A minibinder against the Thermomonospora anti-sigma factor antagonist

Target sequence: MESDRVRVSHRRVSDVTVIRIAGELDVDAVDEVTAAIDRARRSDDDRLVFDLGGLEFLDNMGLRALIAAWKHARAHGGAVHLAALRPNVRWVLDVTQLNAYLPIHADVEDAVRAATAASADAPAEAEWDET

Starting binder sequence: SEFKEYREIFEFLIAAIDMLKDPNVSEEEKKIMVRNVFDVIEEYEEKKEDFSDEEKKEIDKLMDELMKVIEKMEQ

Backbone model:
Amino acid sequence: MESDRVRVSHRRVSDVTVIRIAGELDVDAVDEVTAAIDRARRSDDDRLVFDLGGLEFLDNMGLRALIAAWKHARAHGGAVHLAALRPNVRWVLDVTQLNAYLPIHADVEDAVRAATAASADAPAEAEWDET
Amino acid sequence: SEFKEYREIFEFLIAAIDMLKDPNVSEEEKKIMVRNVFDVIEEYEEKKEDFSDEEKKEIDKLMDELMKVIEKMEQ
């Protein structure tokens, strides 16, 4: 079943795949969004930026799709970044501290820069893994 | 409402913990999330008397489920 309540598209920017998700990401949309992410990915180690500026609603079932993308990237040396989150979605990621696993950026340009630069000059891993 | 916010937080935490069972997730990453869960529980416990008995029962059910997921993750 296709959901008219979610819209997904993607584009390439440098070495980064930007995936735009707009509307409502809930149980009805998870299969469509998951399939769109799989089609957008150039390779298992692709660097993904999710443009979430149009994401109006996210529930726990929709969250599983984003976490699955993160787990896939981690298993294969890729990356996931989130961009342009609206306050209601940003709030829940901050409170649950999922922002520690899903880096959040103010806009897509910042996320693309971070994703592009991460392999070249990214000492943050050493500083953030101080545990 | 504050009740709906806590319900959403606990539902998100359950989903996050369940998804972090993957063998590629480090023990340190699991410990960080477990610590956050207990911080959220502590915050809720400080405010729970502001909620109705029915609201508290609903959150207690989610907290019980969350603890079961955490226990399975640590096995």
């Amino acid at each position: 079943m296709e959901s008219d309540r979610v819209r997904v598209s993607h584009r390439r920017v440098s070495d980064v795949t930007v995936i735009r998700i707009a509307g409502e990401l809930d149980v009805d949309a998870v299969d469509e969004v998951t399939a769109a992410i799989d089609r957008a990915r150039r390779s298992d180690d692709d660097r993904l930026v999710f443009d979430l500026g149009g994401l109006e609603f996210l529930d726990n079932m929709g969250l599983r799709a984003l976490i699955a993308a993160w787990k896939h990237a981690r298993a294969h040396g890729g990356a996931v970044h989130l961009a342009a989150l609206r306050p209601n979605v940003r709030w829940v990621l901050d409170v649950t501290q999922l922002n520690a696993y899903l880096p959040i950026h103010a806009d897509v340009e910042d996320a693309v820069r971070a994703a592009t630069a991460a392999s070249a000059d990214a000492p943050a891993e050493a500083e953030w893994d101080e545990t | 409402s504050e009740f709906k916010e806590y319900r959403e937080i606990f539902e998100f935490l359950i989903a996050a913990i369940d998804m972090l069972k993957d063998p590629n997730v480090s023990e340190e990453e699991k410990k960080i999330m477990v610590r956050n869960v207990f911080d959220v529980i502590e915050e809720y416990e400080e405010k729970k008397e502001d909620f109705s008995d029915e609201e508290k029962k609903e959150i207690d059910k989610l907290m019980d489920e969350l603890m079961k997921v955490i226990e399975k993750m640590e096995q």

Every structure and every reported effect comes from computational prediction, not from measurement.

1. The mutation is E to W at position 28, in the binder's second helix, where the glutamate has no steady contact with the target. The variant is expected to be a weaker binder than the starting design and is dropped. The tryptophan finds no lasting partner either, so the contacts do not explain the loss.

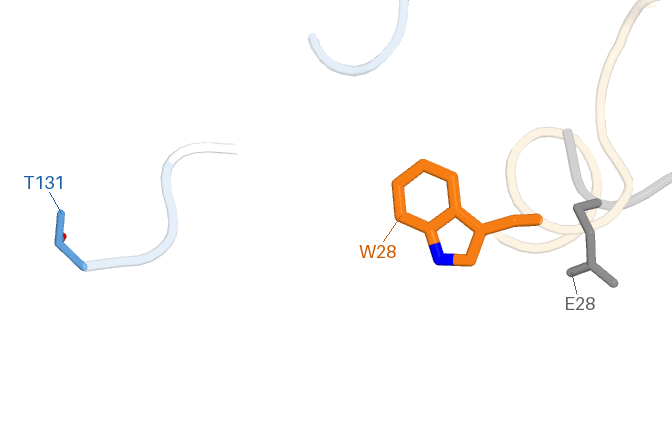
E to W at position 28 near target T131, with the old side chain in gray, the new one in orange and target residues in blue. These views use one predicted model apiece and draw its polar contacts as dashes; a bond that most other predictions lack is treated as absent in the text.

2. In the first helix, where the binder rests against target N60, the mutation is E to K at position 11. Predicted binding is about the same, and the starting design is retained. The lysine also lies against N60, which suggests that this contact does not depend on the sign of the charge.

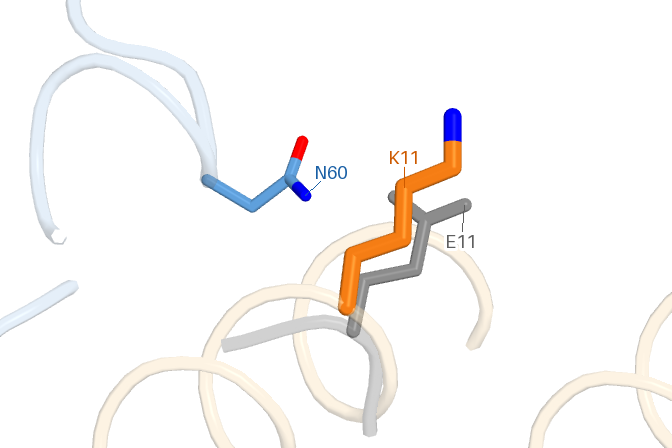
E to K at position 11, with target N60.

3. This variant has N to R at position 36, in the second helix. The asparagine hydrogen-bonds to the backbone of target T96 and touches Q97. The result is a far poorer predicted binder, and it is discarded. The binder can no longer be placed reliably on the target, perhaps because a long, charged side chain cannot make the close approach of a short amide.

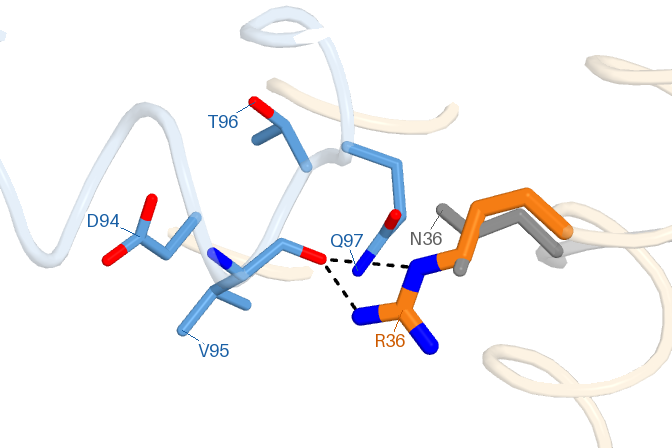
N to R at position 36, with target D94, V95, T96 and Q97.

4. The mutation E to M at position 29 replaces a second-helix residue that forms a salt bridge with target R74, lies against Y101 and hydrogen-bonds to it through the backbone. A much weaker binder is expected, so the starting design stands. No dependable binding arrangement emerges. Methionine may give up the salt bridge without supplying enough in return.

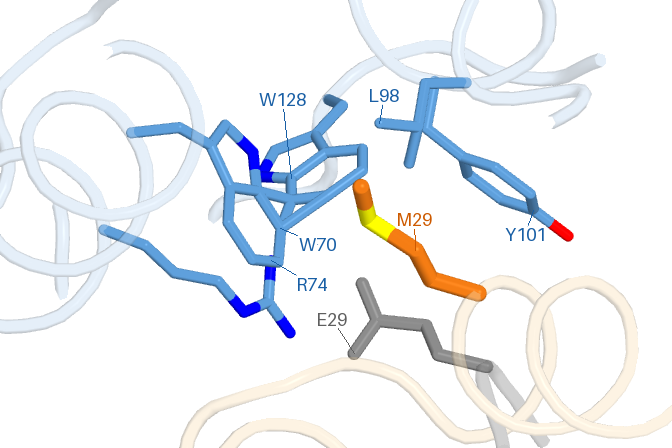
E to M at position 29, with target W70, R74, L98, Y101 and W128.

5. Three mutations are combined: E to N at position 8, P to I at position 23 and E to F at position 29. Binder E8 touches target V92, P23 in the loop between the helices has no steady contact, and E29 engages R74 and Y101. The variant is a far better predicted binder and becomes the best design so far, with all three mutations carried forward. The binder shifts on the target. Its I23 lies against W70 and R74, F29 rests on Q97 and Y101 with a backbone hydrogen bond to Q97, and N8 has no steady partner. New nonpolar contact around the target's aromatic rings plausibly outweighs the lost salt bridge, although no single mutation can be credited.

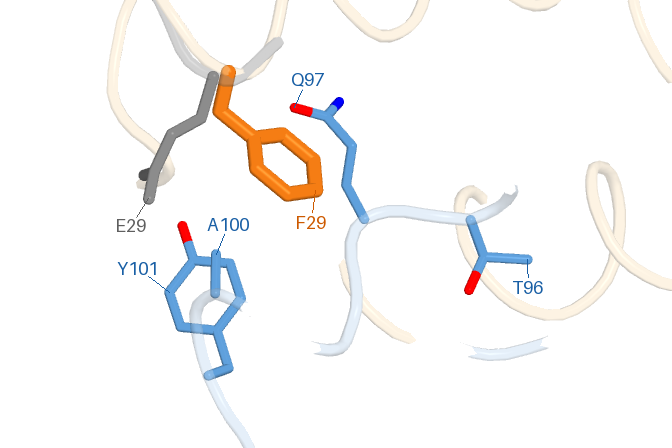
E to F at position 29, with the old binder laid onto the new pose beside target T96, Q97, A100 and Y101.

6. The mutations are D to K at position 18, L to Q at position 20 and N to K at position 36. Binder D18 forms a salt bridge with target R64, L20 contacts W70 and L98, and N36 now hydrogen-bonds to the V95 backbone. This variant is expected to bind much more weakly than the best design so far and is dropped. Its position on the target is uncertain. Charge repulsion from R64, a polar group in a nonpolar patch and a long side chain at position 36 could each contribute.

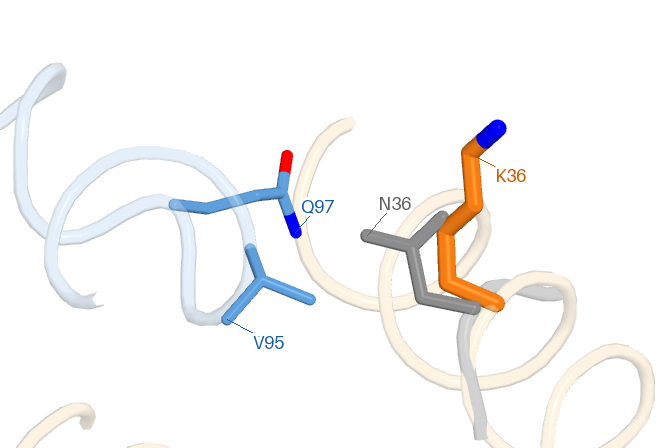
N to K at position 36, with the variant laid onto the earlier design's pose beside target V95 and Q97.

7. This variant combines F to L at position 12, A to E at position 15 and N to Y at position 36. Binder F12 touches target L58, D59, N60, L63 and V92, A15 touches R64, and N36 bonds to the V95 backbone. It is a much poorer predicted binder and is not kept. The leucine contacts N60, W91 and V92, and the tyrosine keeps the V95 bond while lying against V95 and Q97. Binder E15 gains a salt bridge with R64 as D18 loses its own, so that gain may be only an exchange. The cause of the decline is not isolated.

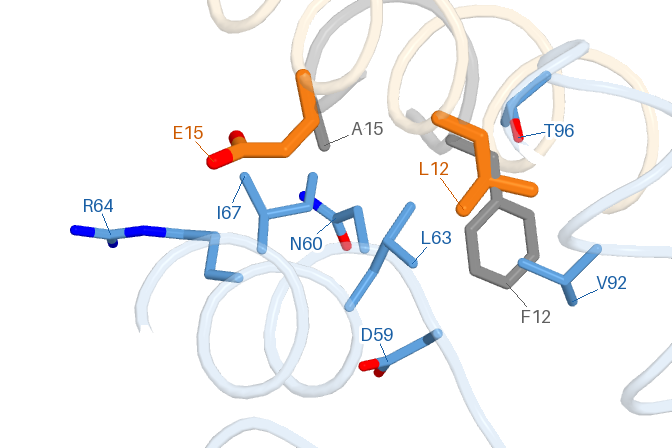
F to L at position 12 and A to E at position 15, with target D59, N60, L63, R64, I67, V92 and T96.

8. The mutation I to V at position 23 shortens the loop residue that lies against target W70 and R74. Expected binding is essentially unchanged, and isoleucine stays. Valine keeps both contacts and also touches K71, so either branched nonpolar side chain appears to serve.

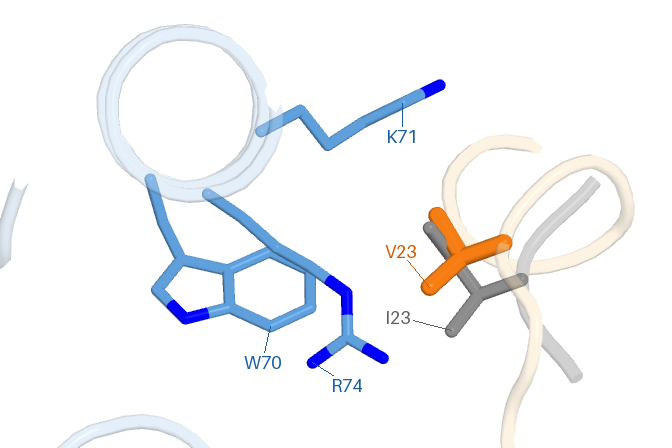
I to V at position 23, with target W70, K71 and R74.

9. With N to D at position 36, the amide that bonds to the backbone of target V95 becomes a carboxylate. The variant is a comparable predicted binder and is not adopted. Aspartate hydrogen-bonds to Q97 instead. Since arginine fares badly here, the site seems to suit a short polar side chain, with some freedom in its partner.

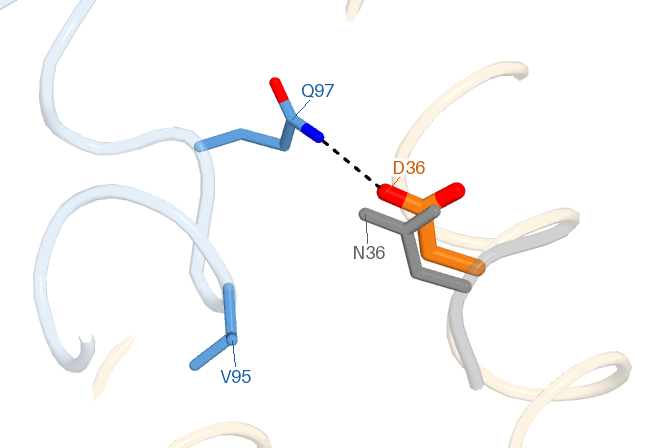
N to D at position 36, with target V95 and Q97.

10. The mutation is M to Q at position 19, at the end of the first helix. The methionine lies against target R64, I67 and A68, and its backbone hydrogen-bonds to K71. The variant is expected to be a weaker binder, so methionine is retained. Glutamine adds hydrogen bonds to K71 and the R64 backbone but loses A68. Nonpolar packing is probably worth more here than extra hydrogen bonds, which must compete with water.

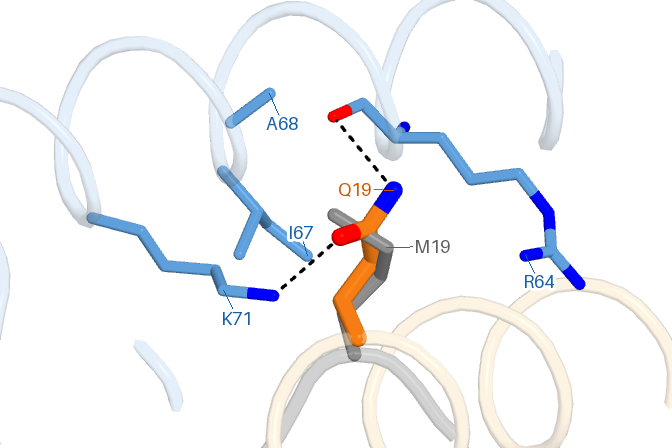
M to Q at position 19, with target R64, I67, A68 and K71.

11. This variant has E to M at position 11, again replacing the glutamate beside target N60. There is no appreciable change in predicted binding, and glutamate stays. Methionine makes the same contact. With acidic, basic and nonpolar residues performing alike, the position appears permissive.

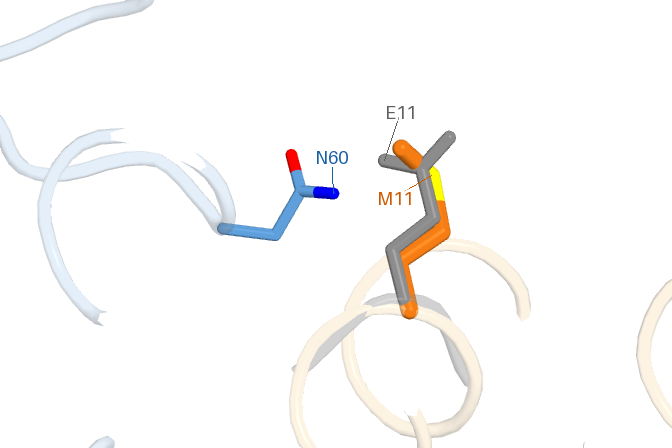
E to M at position 11, with target N60.

12. The mutation I to L at position 32 alters a second-helix residue that touches target Q97. The variant is expected to bind about as well as the best design so far, which is retained. Leucine also touches Q97, suggesting that the exact branching matters little. Binder F29 loses its backbone bond to Q97, as in variants 8, 9 and 11, so that bond seems dispensable.

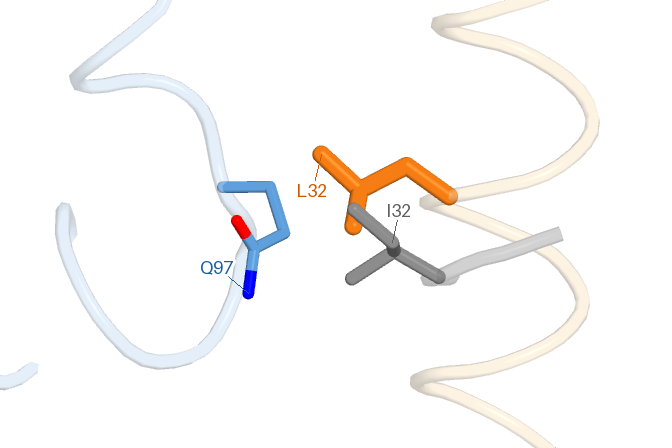
I to L at position 32, with target Q97.

13. The mutations are I to L at position 9, F to Q at position 29 and M to T at position 33. Binder I9 contacts target W91, F29 rests on Q97 and Y101, and M33 touches T96. A far poorer predicted binder results, and it is discarded. The leucine keeps W91, the glutamine hydrogen-bonds to Y101 but no longer packs against Q97, and the threonine bonds to the T96 backbone. Binder L20 also loses W70. Trading nonpolar surface for hydrogen bonds may again be costly, though the three effects cannot be separated.

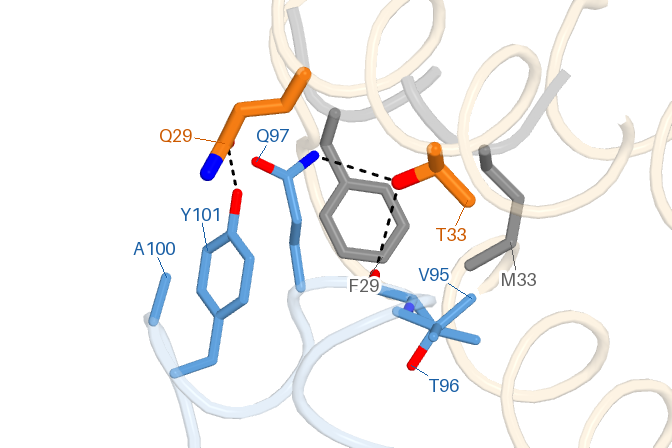
F to Q at position 29 and M to T at position 33, with target V95, T96, Q97, A100 and Y101.

14. The mutation I to H at position 23 replaces the loop side chain that meets target W70 and R74. The variant is expected to be a much weaker binder and is dropped. Histidine keeps both contacts and adds a hydrogen bond to R74, so the contacts alone do not account for the decline. A flat, polar ring may suit this spot less well than isoleucine or valine.

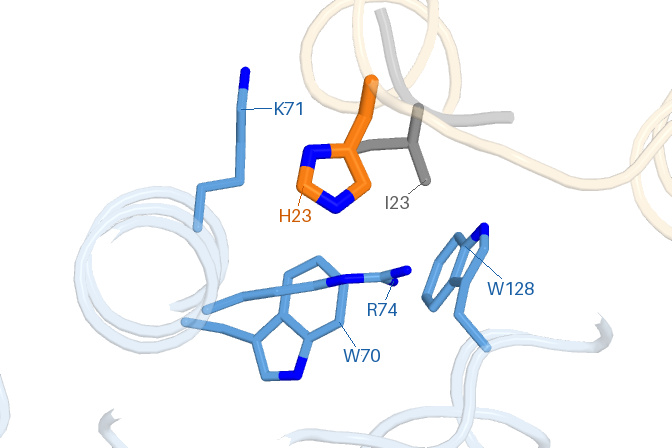
I to H at position 23, with target W70, K71, R74 and W128.

15. This variant carries A to W at position 15, F to W at position 29 and N to Y at position 36. The original residues meet target R64, the Q97 and Y101 pair, and the V95 backbone, respectively. It is a far poorer predicted binder, and none of the mutations is kept. No reliable complex is obtained. Three enlarged side chains may crowd the interface, but their individual effects are unknown.

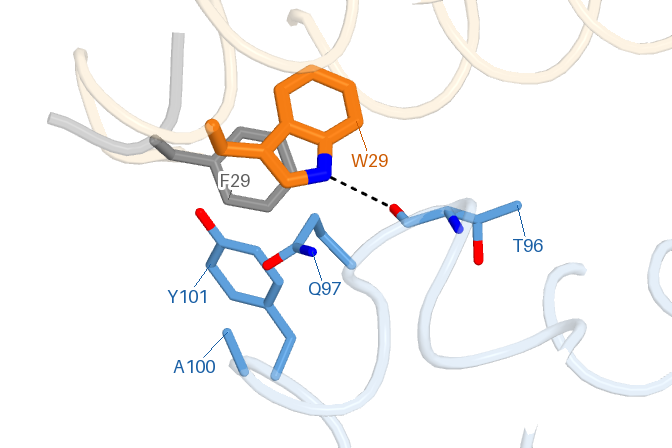
F to W at position 29, with target T96, Q97, A100 and Y101.

16. The mutation is F to S at position 12, where the first-helix phenylalanine lies against target L58, D59, N60, L63 and V92. The variant is expected to be a stronger binder and becomes the best design so far. Serine only grazes D59, N60, L63, V92 and T96, but binder K4 and N8 now reach F57, and N8 hydrogen-bonds to the L58 backbone. Removing the ring probably lets the start of the helix settle against this target loop.

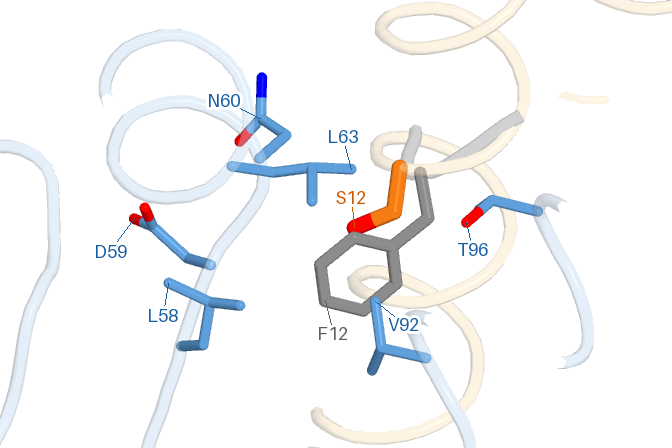
F to S at position 12, with target L58, D59, N60, L63, V92 and T96.

The best design overall is variant 16, a far better predicted binder than the starting design, with a confidently modelled interface. It carries E to N at position 8, F to S at position 12, P to I at position 23 and E to F at position 29.

Final binder sequence: SEFKEYRNIFESLIAAIDMLKDINVSEEFKKIMVRNVFDVIEEYEEKKEDFSDEEKKEIDKLMDELMKVIEKMEQ

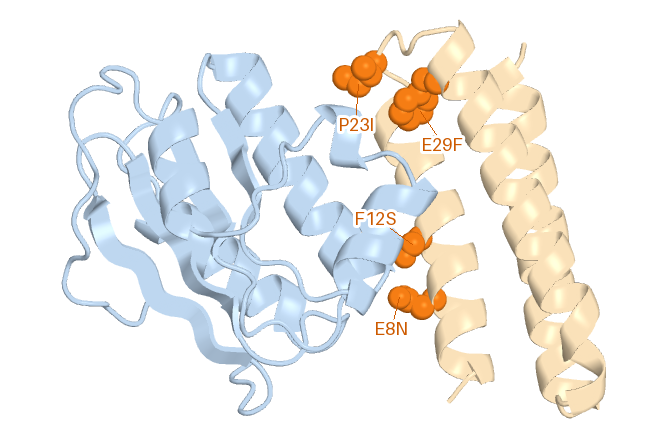
The whole final complex, with the target in pale blue, the binder in pale orange and the side chains that differ from the start as orange spheres.

The predictions favor a binder that covers the target's nonpolar patches with nonpolar side chains. Single mutations support methionine at position 19, against target I67 and A68, and isoleucine or valine at position 23, against W70. Phenylalanine at position 29, against Q97 and Y101, fits this pattern, although it is introduced only alongside other mutations. Binder I9, L13, A16, L20 and M33 together cover target W91, V92, V95, T96 and L98, but none is tested alone.

Elsewhere, the predictions favor small or polar residues: serine at position 12, with N8 bonding to the backbone of target L58 and N60, and asparagine or aspartate at position 36, beside V95 and Q97. Acidic D18 and D22 pair with target R64 and K71 in the final model. Position 11 tolerates varied chemistry, and position 32 accepts isoleucine or leucine.

The predictions disfavor glutamine at position 19, histidine at 23, tryptophan at 28, methionine at 29 and arginine at 36. Lysine and tyrosine at position 36 occur only in poorer combinations and are also suspect. Added hydrogen bonds do not appear to repay lost nonpolar packing, and a large side chain with many contacts can still be worth removing if that lets its neighbors reach the target.